# Mutating a minibinder against a YigZ family protein

The starting design was a helical minibinder of 63 residues, set against a YigZ family protein from Vallitalea. All structures and outcomes here were computed predictions, never checked by experiment.

Target sequence: MVEKYTTIYEDHEAEIVEKKSRFIAVIKHVETEEEVKSVLDAFRKKYWDANHHVFAYTIGLKQPYERCSDDGEPSGTAGMPVLEVIRGHALRNVMVMVTRYFGGTLLGTGGLVRAYGGSTKEAIATAAIVENILYYCMDIKVDYTLSGKVQYELLQEDYTIHHTAYLDQVVYKVLVDYPRHEAFVKKMMDLTSGVVEIVDHGLCYGEHGDGEITLHDI

Starting binder: QDLDFDFDKPIDDAYEFLYNLLQKHPNKEIISEFFFRMATEDFSDDDFLEGFKELLEELKKEQ

Co-folded model of the target and the binder:
């Protein structure tokens, strides 16, 4: 379990041309070896007419499990470049698959390394990279007479109010960053003289990209 | 441990040497960072050889 990590959820693809050869790099989100196998099978079917289905992936957060394959390219010229680019971007739970359509000009070892690395770099650079941050997902229930005070404090301390419900009480769904959990609970109790109702739903990852935070269960 | 490379050899041997270093030391950041730059930057073969020589010199200092 880590306080934050980066990944890609949306399927993405990029293509580069190197000495007339086309390199098509495809990014998919994966969390298990079963998903890797499924994704790779689909890739091989889609690009059935290619002789090489190169891949690399990383799964897991703190100590990721990493694999790569040259799939018939010269040893070290394809899979490792893809893997090292994924590693250099510190991505987790992603698989990149690359195939090439030969364009009539040989690239040599250095050229292959740069083309597989470069196609992976292009795919990552144009992909929707997101950051997952570890939160306590907490409901803060207070009477309407206290809601302004609570909301003001949440905003002043830069806590994320993910949702607000107006029921018989005001309910704030607050994402409390992992290190501030104890301080948050103490502050809410002190602020309300102990009358707040706090419901702790436990840990989750909040996905930060372009817009609303999407929650992912652990 | 063998960090001696004969730079009179063909450039493909240098790439193979680097690949073997990375496999043998997958968590050595200086090696991974060099490979990452080589794979993602517009390196000529001469740029690669110059950087590779510097990498080997740095690795020898750490032994």
């Amino acid at each position: 379990m880590v306080e934050k990590y980066t990944t890609i959820y949306e399927d993405h693809e990029a293509e580069i041309v190197e000495k007339k050869s086309r390199f098509i790099a495809v990014i998919k989100h994966v969390e298990t070896e079963e998903e890797v196998k499924s994704v790779l099978d689909a890739f091989r079917k889609k690009y059935w007419d290619a002789n090489h289905h190169v891949f690399a992936y990383t799964i897991g957060l703190k100590q990721p499990y990493e694999r790569c394959s040259d799939d018939g390219e010269p040893s070290g010229t394809a899979g490792m470049p893809v893997l090292e680019v994924i590693r250099g971007h510190a991505l987790r739970n992603v698989m990149v698959m690359v195939t090439r359509y030969f364009g009539g000009t040989l690239l040599g070892t250095g050229g292959l390394v740069r083309a597989y690395g470069g196609s992976t770099k292009e795919a990552i650079a144009t992909a929707a990279i997101v950051e997952n941050i570890l939160y306590y997902c907490m409901d803060i229930k207070v009477d309407y007479t206290l809601s302004g005070k609570v909301q003001y404090e949440l905003l002043q301390e830069d806590y994320t109010i993910h949702h607000t419900a107006y029921l018989d009480q005001v309910v704030y769904k607050v994402l409390v960053d992992y290190p501030r959990h104890e301080a948050f609970v103490k502050k809410m109790m002190d602020l309300t003289s102990g009358v707040v109702e706090i419901v702790d739903h436990g840990l989750c990852y909040g996905e930060h990209g372009d817009g609303e935070i999407t929650l992912h269960d652990i | 441990q063998d960090l001696d490379f004969d730079f009179d050899k063909p450039i493909d041997d240098a790439y193979e040497f680097l690949y073997n270093l990375l496999q043998k030391h997958p968590n050595k950041e200086i090696i991974s960072e060099f490979f990452f730059r080589m794979a993602t930057e517009d390196f000529s073969d001469d740029d690669f050889l110059e950087g590779f020589k510097e990498l080997l010199e740095e690795l020898k200092k750490e032994q």

On binder helix 1, D12 hydrogen-bonded to target T109, while Y15 lay against target T109 and G110 and hydrogen-bonded to target R114. Binder Y19 covered target S75, G76 and M80, and binder L22 met target M80 and E84.

On binder helix 2, S32 hydrogen-bonded to target E84, F35 rested on target M80, P81 and E84, F36 on target V85, G88 and H89, and T40 on target V85 and K121. The backbones of binder P26, T40 and F43 hydrogen-bonded to target R87, K121 and R114, respectively.

Each candidate was made from, and compared with, the best design so far, called the template. Below, residues belong to the binder unless marked as the target's.

## F43E

Once F43E was introduced, the predicted interaction strengthened greatly. This loop position gave up its backbone hydrogen bond to target R114, but neighboring S44 gained one, and Y19 lost contact with target S75. E43 only grazed the arginine, so a long, flexible acidic side chain may have helped through the loop's arrangement. This candidate became the template.

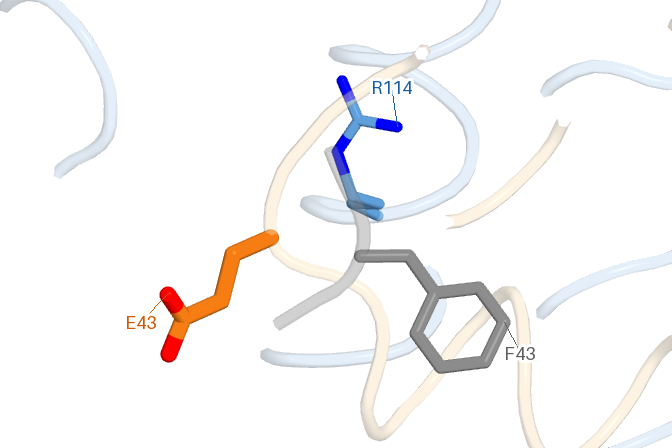
F43E beside target R114, with the old side chain gray, the new one orange and the target blue. These views use one predicted model apiece and draw its polar contacts as dashes; some don't hold up in repeat predictions, and the text doesn't count them.

## F35L and A39K

Predicted affinity for the F35L and A39K variant fell sharply, and no reliable pose emerged. Leucine removed the ring lying on target M80, P81 and E84, while lysine put a long, charged chain near target V113 and R114. Either helix 2 mutation could have been responsible.

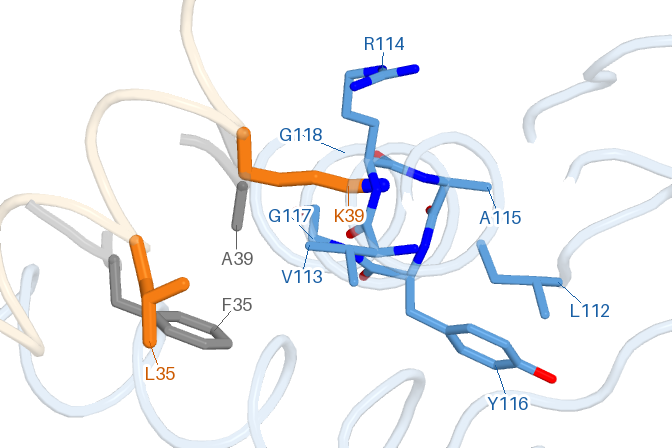
A39K and F35L, overlaid on the template's pose, near target V113, R114 and G117.

## D12M, P26Q, F35K and T40E

Placing D12M, P26Q, F35K and T40E in the template shifted modelled binding very unfavorably. The binder could not be placed with confidence. Losing the aspartate that bonded to target T109, or bringing charges against target M80 and V85, may have contributed.

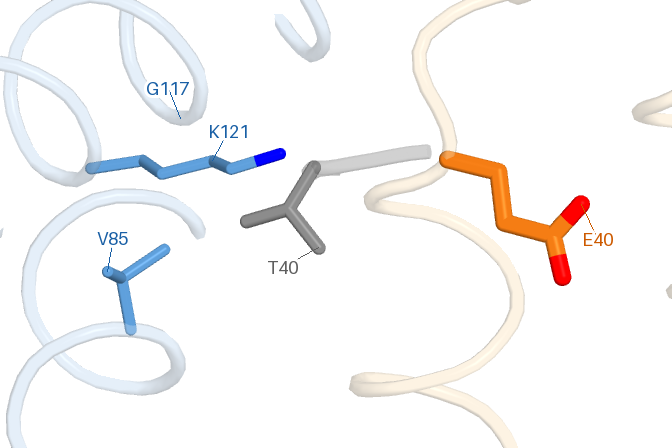
T40E, overlaid on the template's pose, with target V85, G117 and K121.

## D12T, Y19D, A39G and D45E

With D12T, Y19D, A39G and D45E in place, the binder was expected to bind far worse, and its pose was uncertain. In the template, Y19 covered target G76 and M80, and D45 on helix 3 formed a salt bridge with target R114. Aspartate replaces an aromatic surface poorly and glycine tends to destabilize helices, but neither effect was isolated.

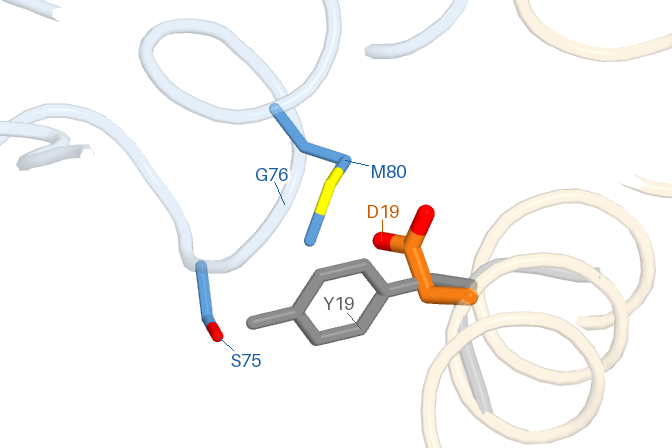
Y19D, overlaid on the template's pose, with target S75, G76 and M80.

## I30K

After I30K was introduced, the predicted interaction persisted about unaltered. Neither side chain at this helix 2 position steadily touched the target, although P26 lost its backbone bond to target R87. The mutation was not kept.

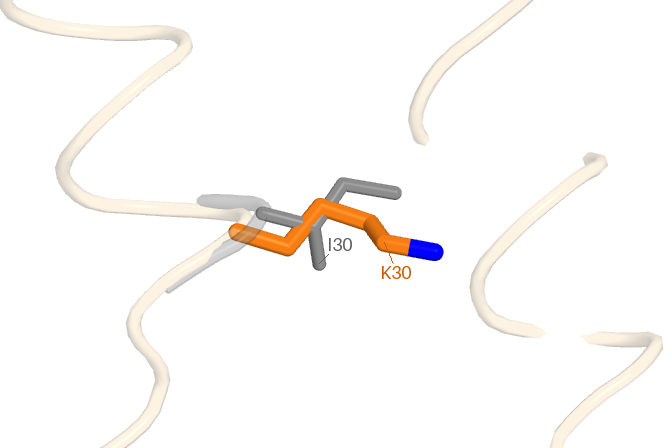
I30K, with no target residue near enough to draw.

## E16Q and H25N

Predicted affinity for the E16Q and H25N variant went up. Neither original residue had a stable target contact. Afterward, Q16 on helix 1 just brushed target S75 and N25 in the loop stayed clear, so contacts did not explain the gain. Both mutations joined the template.

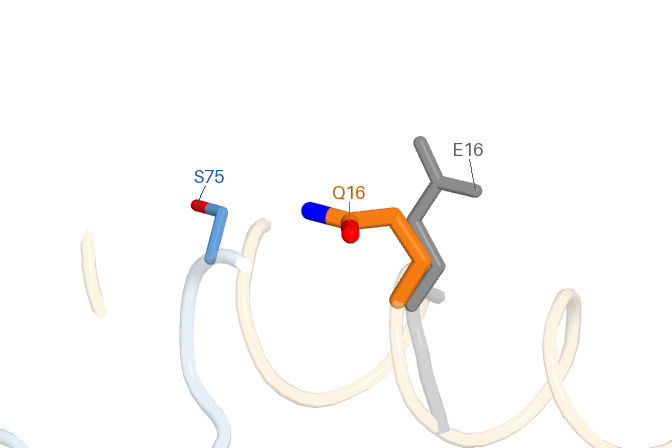
E16Q beside target S75.

## E43P

E43P, placed in the template, shifted computed binding far downward. Like glutamate, proline only skimmed target R114, but the salt bridge to that arginine passed from D45 to D42. Proline's rigid backbone may have reshaped the loop at a cost that the new contacts did not repay.

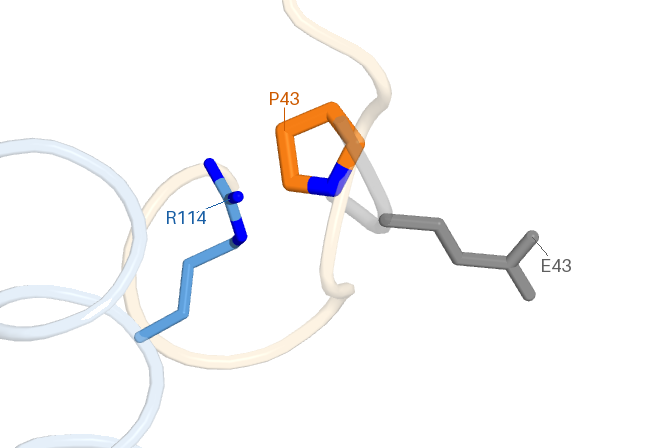
E43P beside target R114.

## A39L

With A39L in place, much weaker binding was predicted. Alanine had sat lightly against the target, whereas leucine pressed on target P81, V85 and V113. Meanwhile, D12 lost its hydrogen bond to target T109, Y15 its packing there, and S32 its bond to target E84. The added bulk probably wedged the binder out of its close fit.

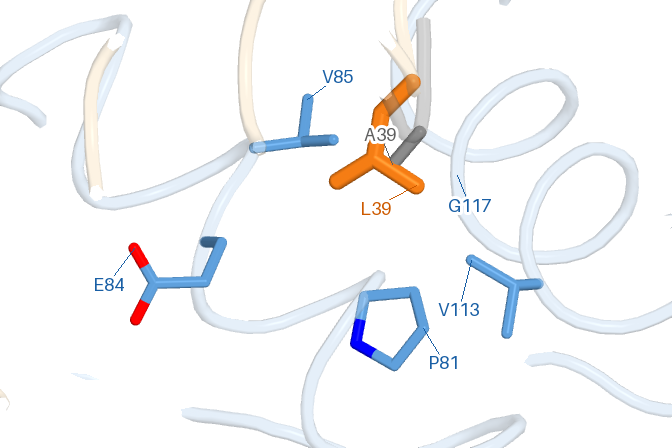
A39L among target P81, V85 and V113.

## Y19L and T40W

Once Y19L and T40W were introduced, the modelled interaction weakened greatly. L19 kept target G76 but exchanged target M80 for V113. W40 added contact with target G117 but lacked threonine's backbone bond to target K121. Either loss might have outweighed the new packing.

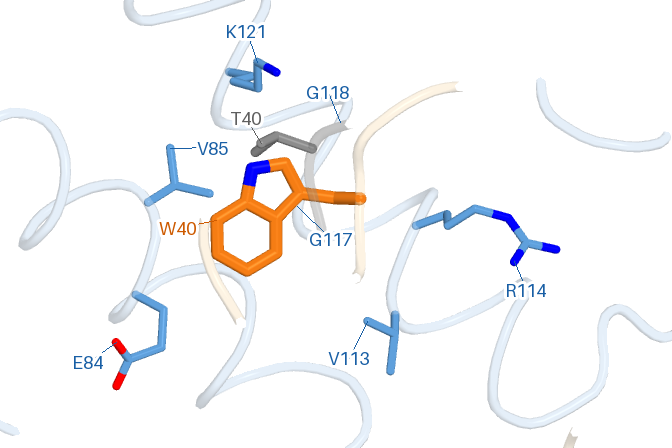
T40W among target V85, G117 and K121.

## Q16R, L22Q, A39Y and D45S

Predicted affinity for the Q16R, L22Q, A39Y and D45S variant dropped steeply, with no dependable pose. Tyrosine may have crowded position 39, as leucine seemed to. However, serine also removed the charge paired with target R114, and glutamine replaced a nonpolar partner of target M80.

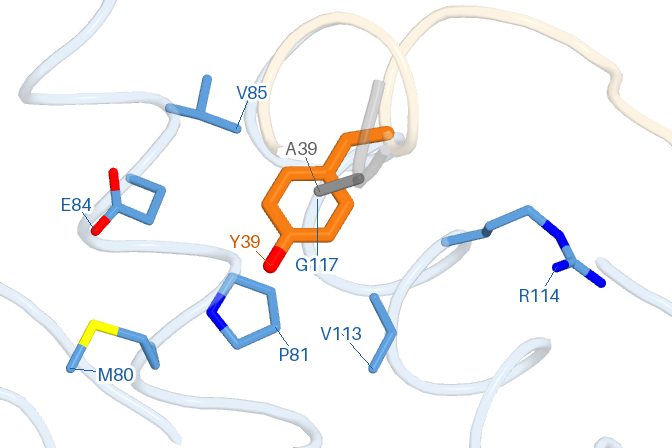
A39Y among target P81, V85, V113 and R114.

## F36D

Putting F36D into the template moved predicted binding strongly in the unfavorable direction and left the pose unresolved. The phenylalanine had covered target V85, G88 and H89. A short carboxylate, costly to strip of water, was presumably a poor substitute for that broad nonpolar ring.

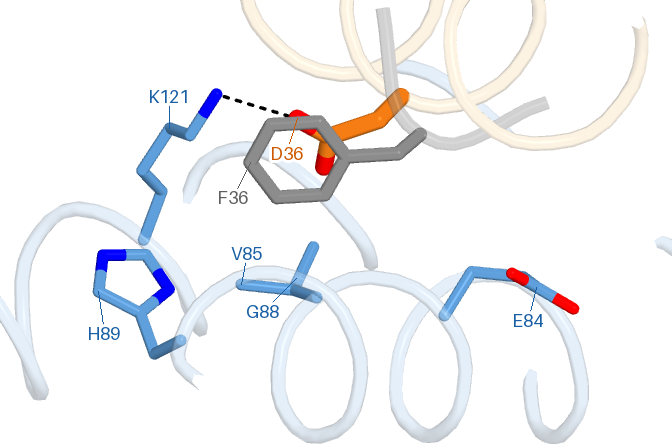
F36D, overlaid on the template's pose, with target V85, G88 and H89.

## F36L and T40Y

Carrying F36L and T40Y, the binder was expected to bind far worse, and no trustworthy placement was found. Both original residues had leaned on target V85. Shrinking one and enlarging the other may have spoiled their shared fit, even though position 36 stayed hydrophobic.

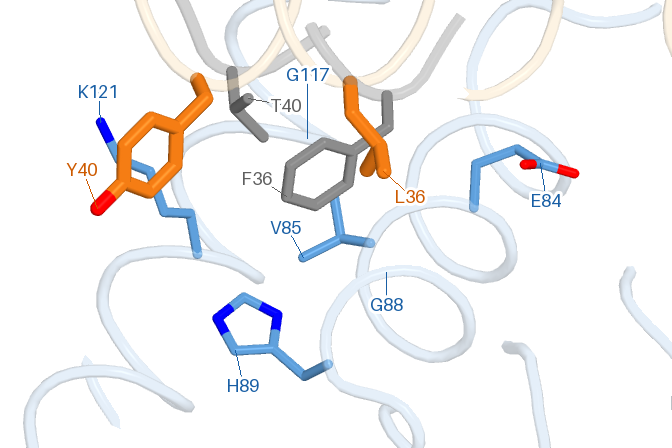
F36L and T40Y near target V85, H89 and K121.

## I11P, D13A, L22H and M38A

Once I11P, D13A, L22H and M38A were introduced, the predicted interaction strengthened. H22 retained leucine's packing against target M80 and E84 and added a hydrogen bond to that glutamate, as a ring bearing an NH group can. Positions 11 and 13 on helix 1 had no lasting target contact before or after.

On helix 2, A38 gave up methionine's contact with target V113 and only grazed target R114. Y15 now reached target V113, Y19 regained target S75, and A39 settled onto target P81. Both the new bond and the repacking may have helped, but no mutation could be credited alone. All four entered the template.

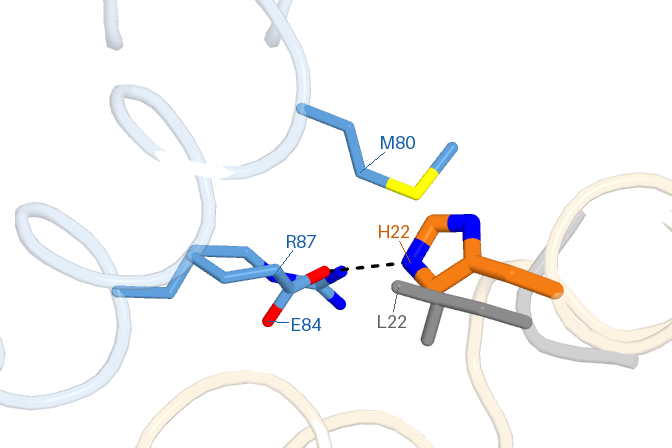
L22H with target M80, E84 and R87.

## A38P and D45Y

Computed affinity for the A38P and D45Y variant went far down. The binder adopted a different pose, in which neither new residue steadily touched the target. Tyrosine could not keep the salt bridge to target R114, and proline may have distorted helix 2.

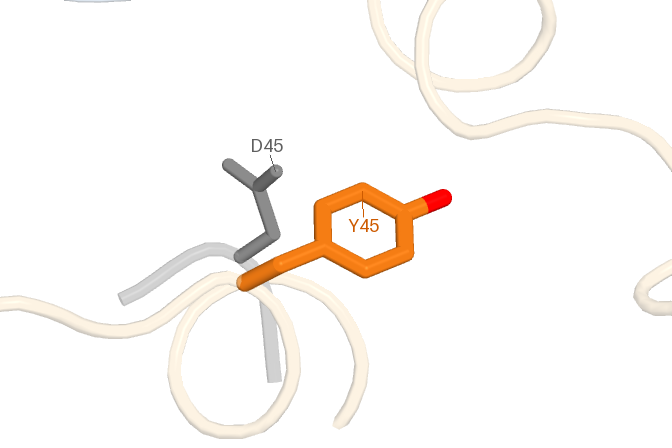
D45Y, with the template binder overlaid on the candidate's pose and no target residue near enough to draw.

## Y19A, P26T, F35Y and A39K

Y19A, P26T, F35Y and A39K together shifted modelled binding sharply for the worse, leaving no convincing pose. Both aromatic partners of target M80 had changed, and lysine replaced the small residue against target P81. Lost packing and crowding were both plausible causes.

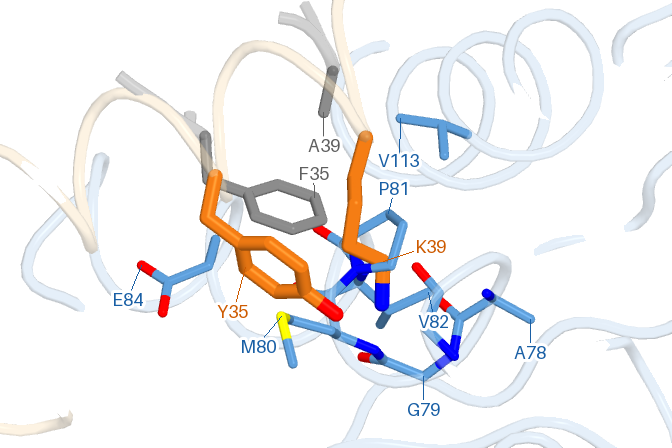
A39K and F35Y, overlaid on the template's pose, near target M80, P81, E84 and V113.

## T40K and S44D

With T40K and S44D in place, far poorer binding was predicted, and the binder's position was unclear. The original residues had made backbone bonds to target K121 and R114, respectively. The new lysine may have repelled target K121, or aspartate may have disturbed the loop.

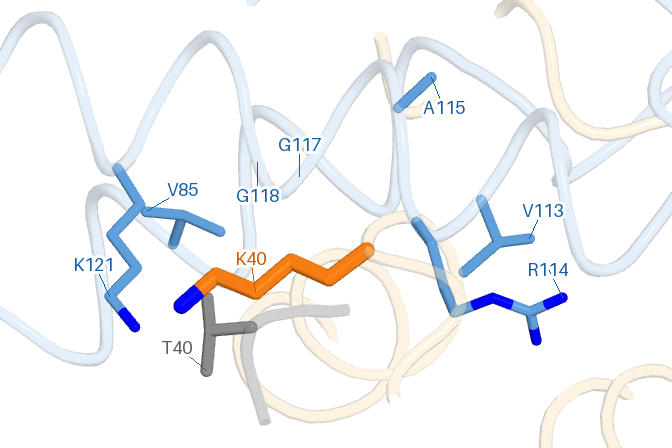
T40K, overlaid on the template's pose, near target V85, R114 and K121.

## Y15F

After Y15F was introduced, the computed interaction weakened greatly. The ring still lay on target T109, G110 and V113, but its hydrogen bond to target R114 vanished, as did the S44 backbone bond. The tyrosine hydroxyl probably helped hold that arginine where the loop could reach it.

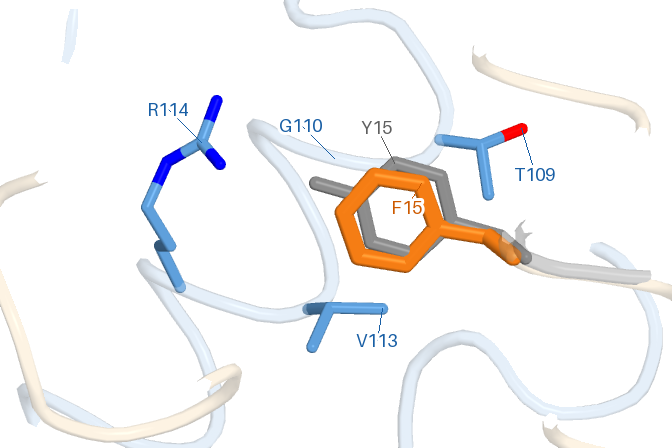
Y15F with target T109, G110, V113 and R114.

## E43D

Predicted affinity for the E43D variant fell steeply, and no pose was well supported. Aspartate kept the charge with one less methylene, so charge alone could not account for glutamate's advantage. Reach or backbone preference may have mattered, but the faint contact between E43 and target R114 left the cause open.

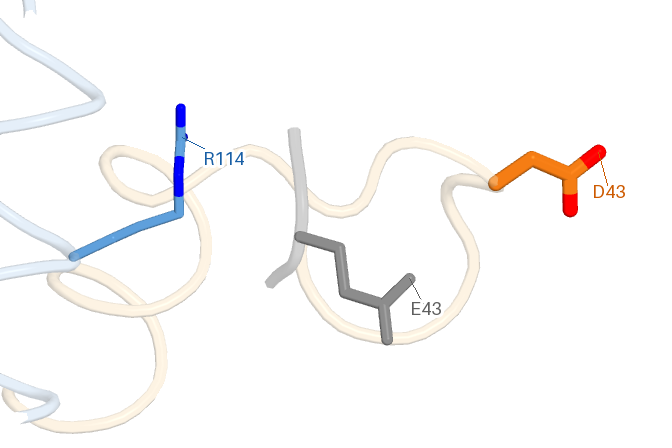
E43D, overlaid on the template's pose, beside target R114.

## The resulting design

The best design carried I11P, D13A, E16Q, L22H, H25N, M38A and F43E. It was predicted to bind far better than the start, through a confidently modelled interface.

Final binder: QDLDFDFDKPPDAAYQFLYNLHQKNPNKEIISEFFFRAATEDESDDDFLEGFKELLEELKKEQ

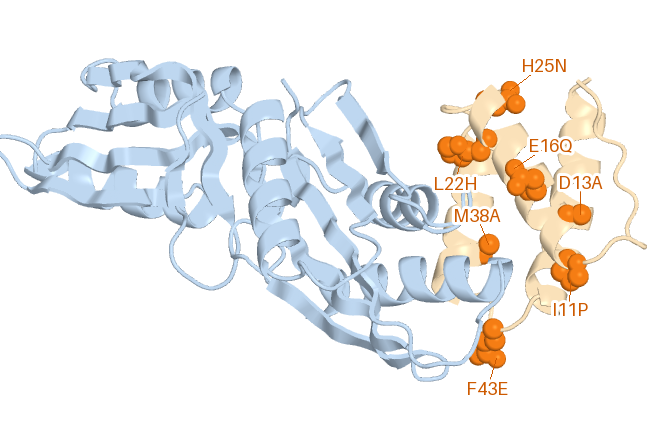
The final complex, with the target pale blue, the binder pale orange and side chains that differ from the start as orange spheres.

## What this target wants from a binder

The predictions favored aromatic cover across target M80, P81 and V85, supplied by Y19, F35 and F36. Of these, only position 36 was mutated alone, and aspartate there was strongly disfavored. Nearby, H22 and S32 offered hydrogen bond donors to target E84, although histidine arrived with other mutations.

They also favored a polar network around target R114: a tyrosine hydroxyl at 15, the backbone of S44 and a carboxylate at 45. The adjoining position 43 did better with glutamate than with phenylalanine, proline or aspartate, and D12 supplied a polar partner for target T109.

Finally, the predictions favored keeping A39 small and, on evidence from combined mutations only, retaining threonine at 40. They argued against adding bulk or charge at this close-fitting end of helix 2, and against trading established hydrogen bonds for extra packing.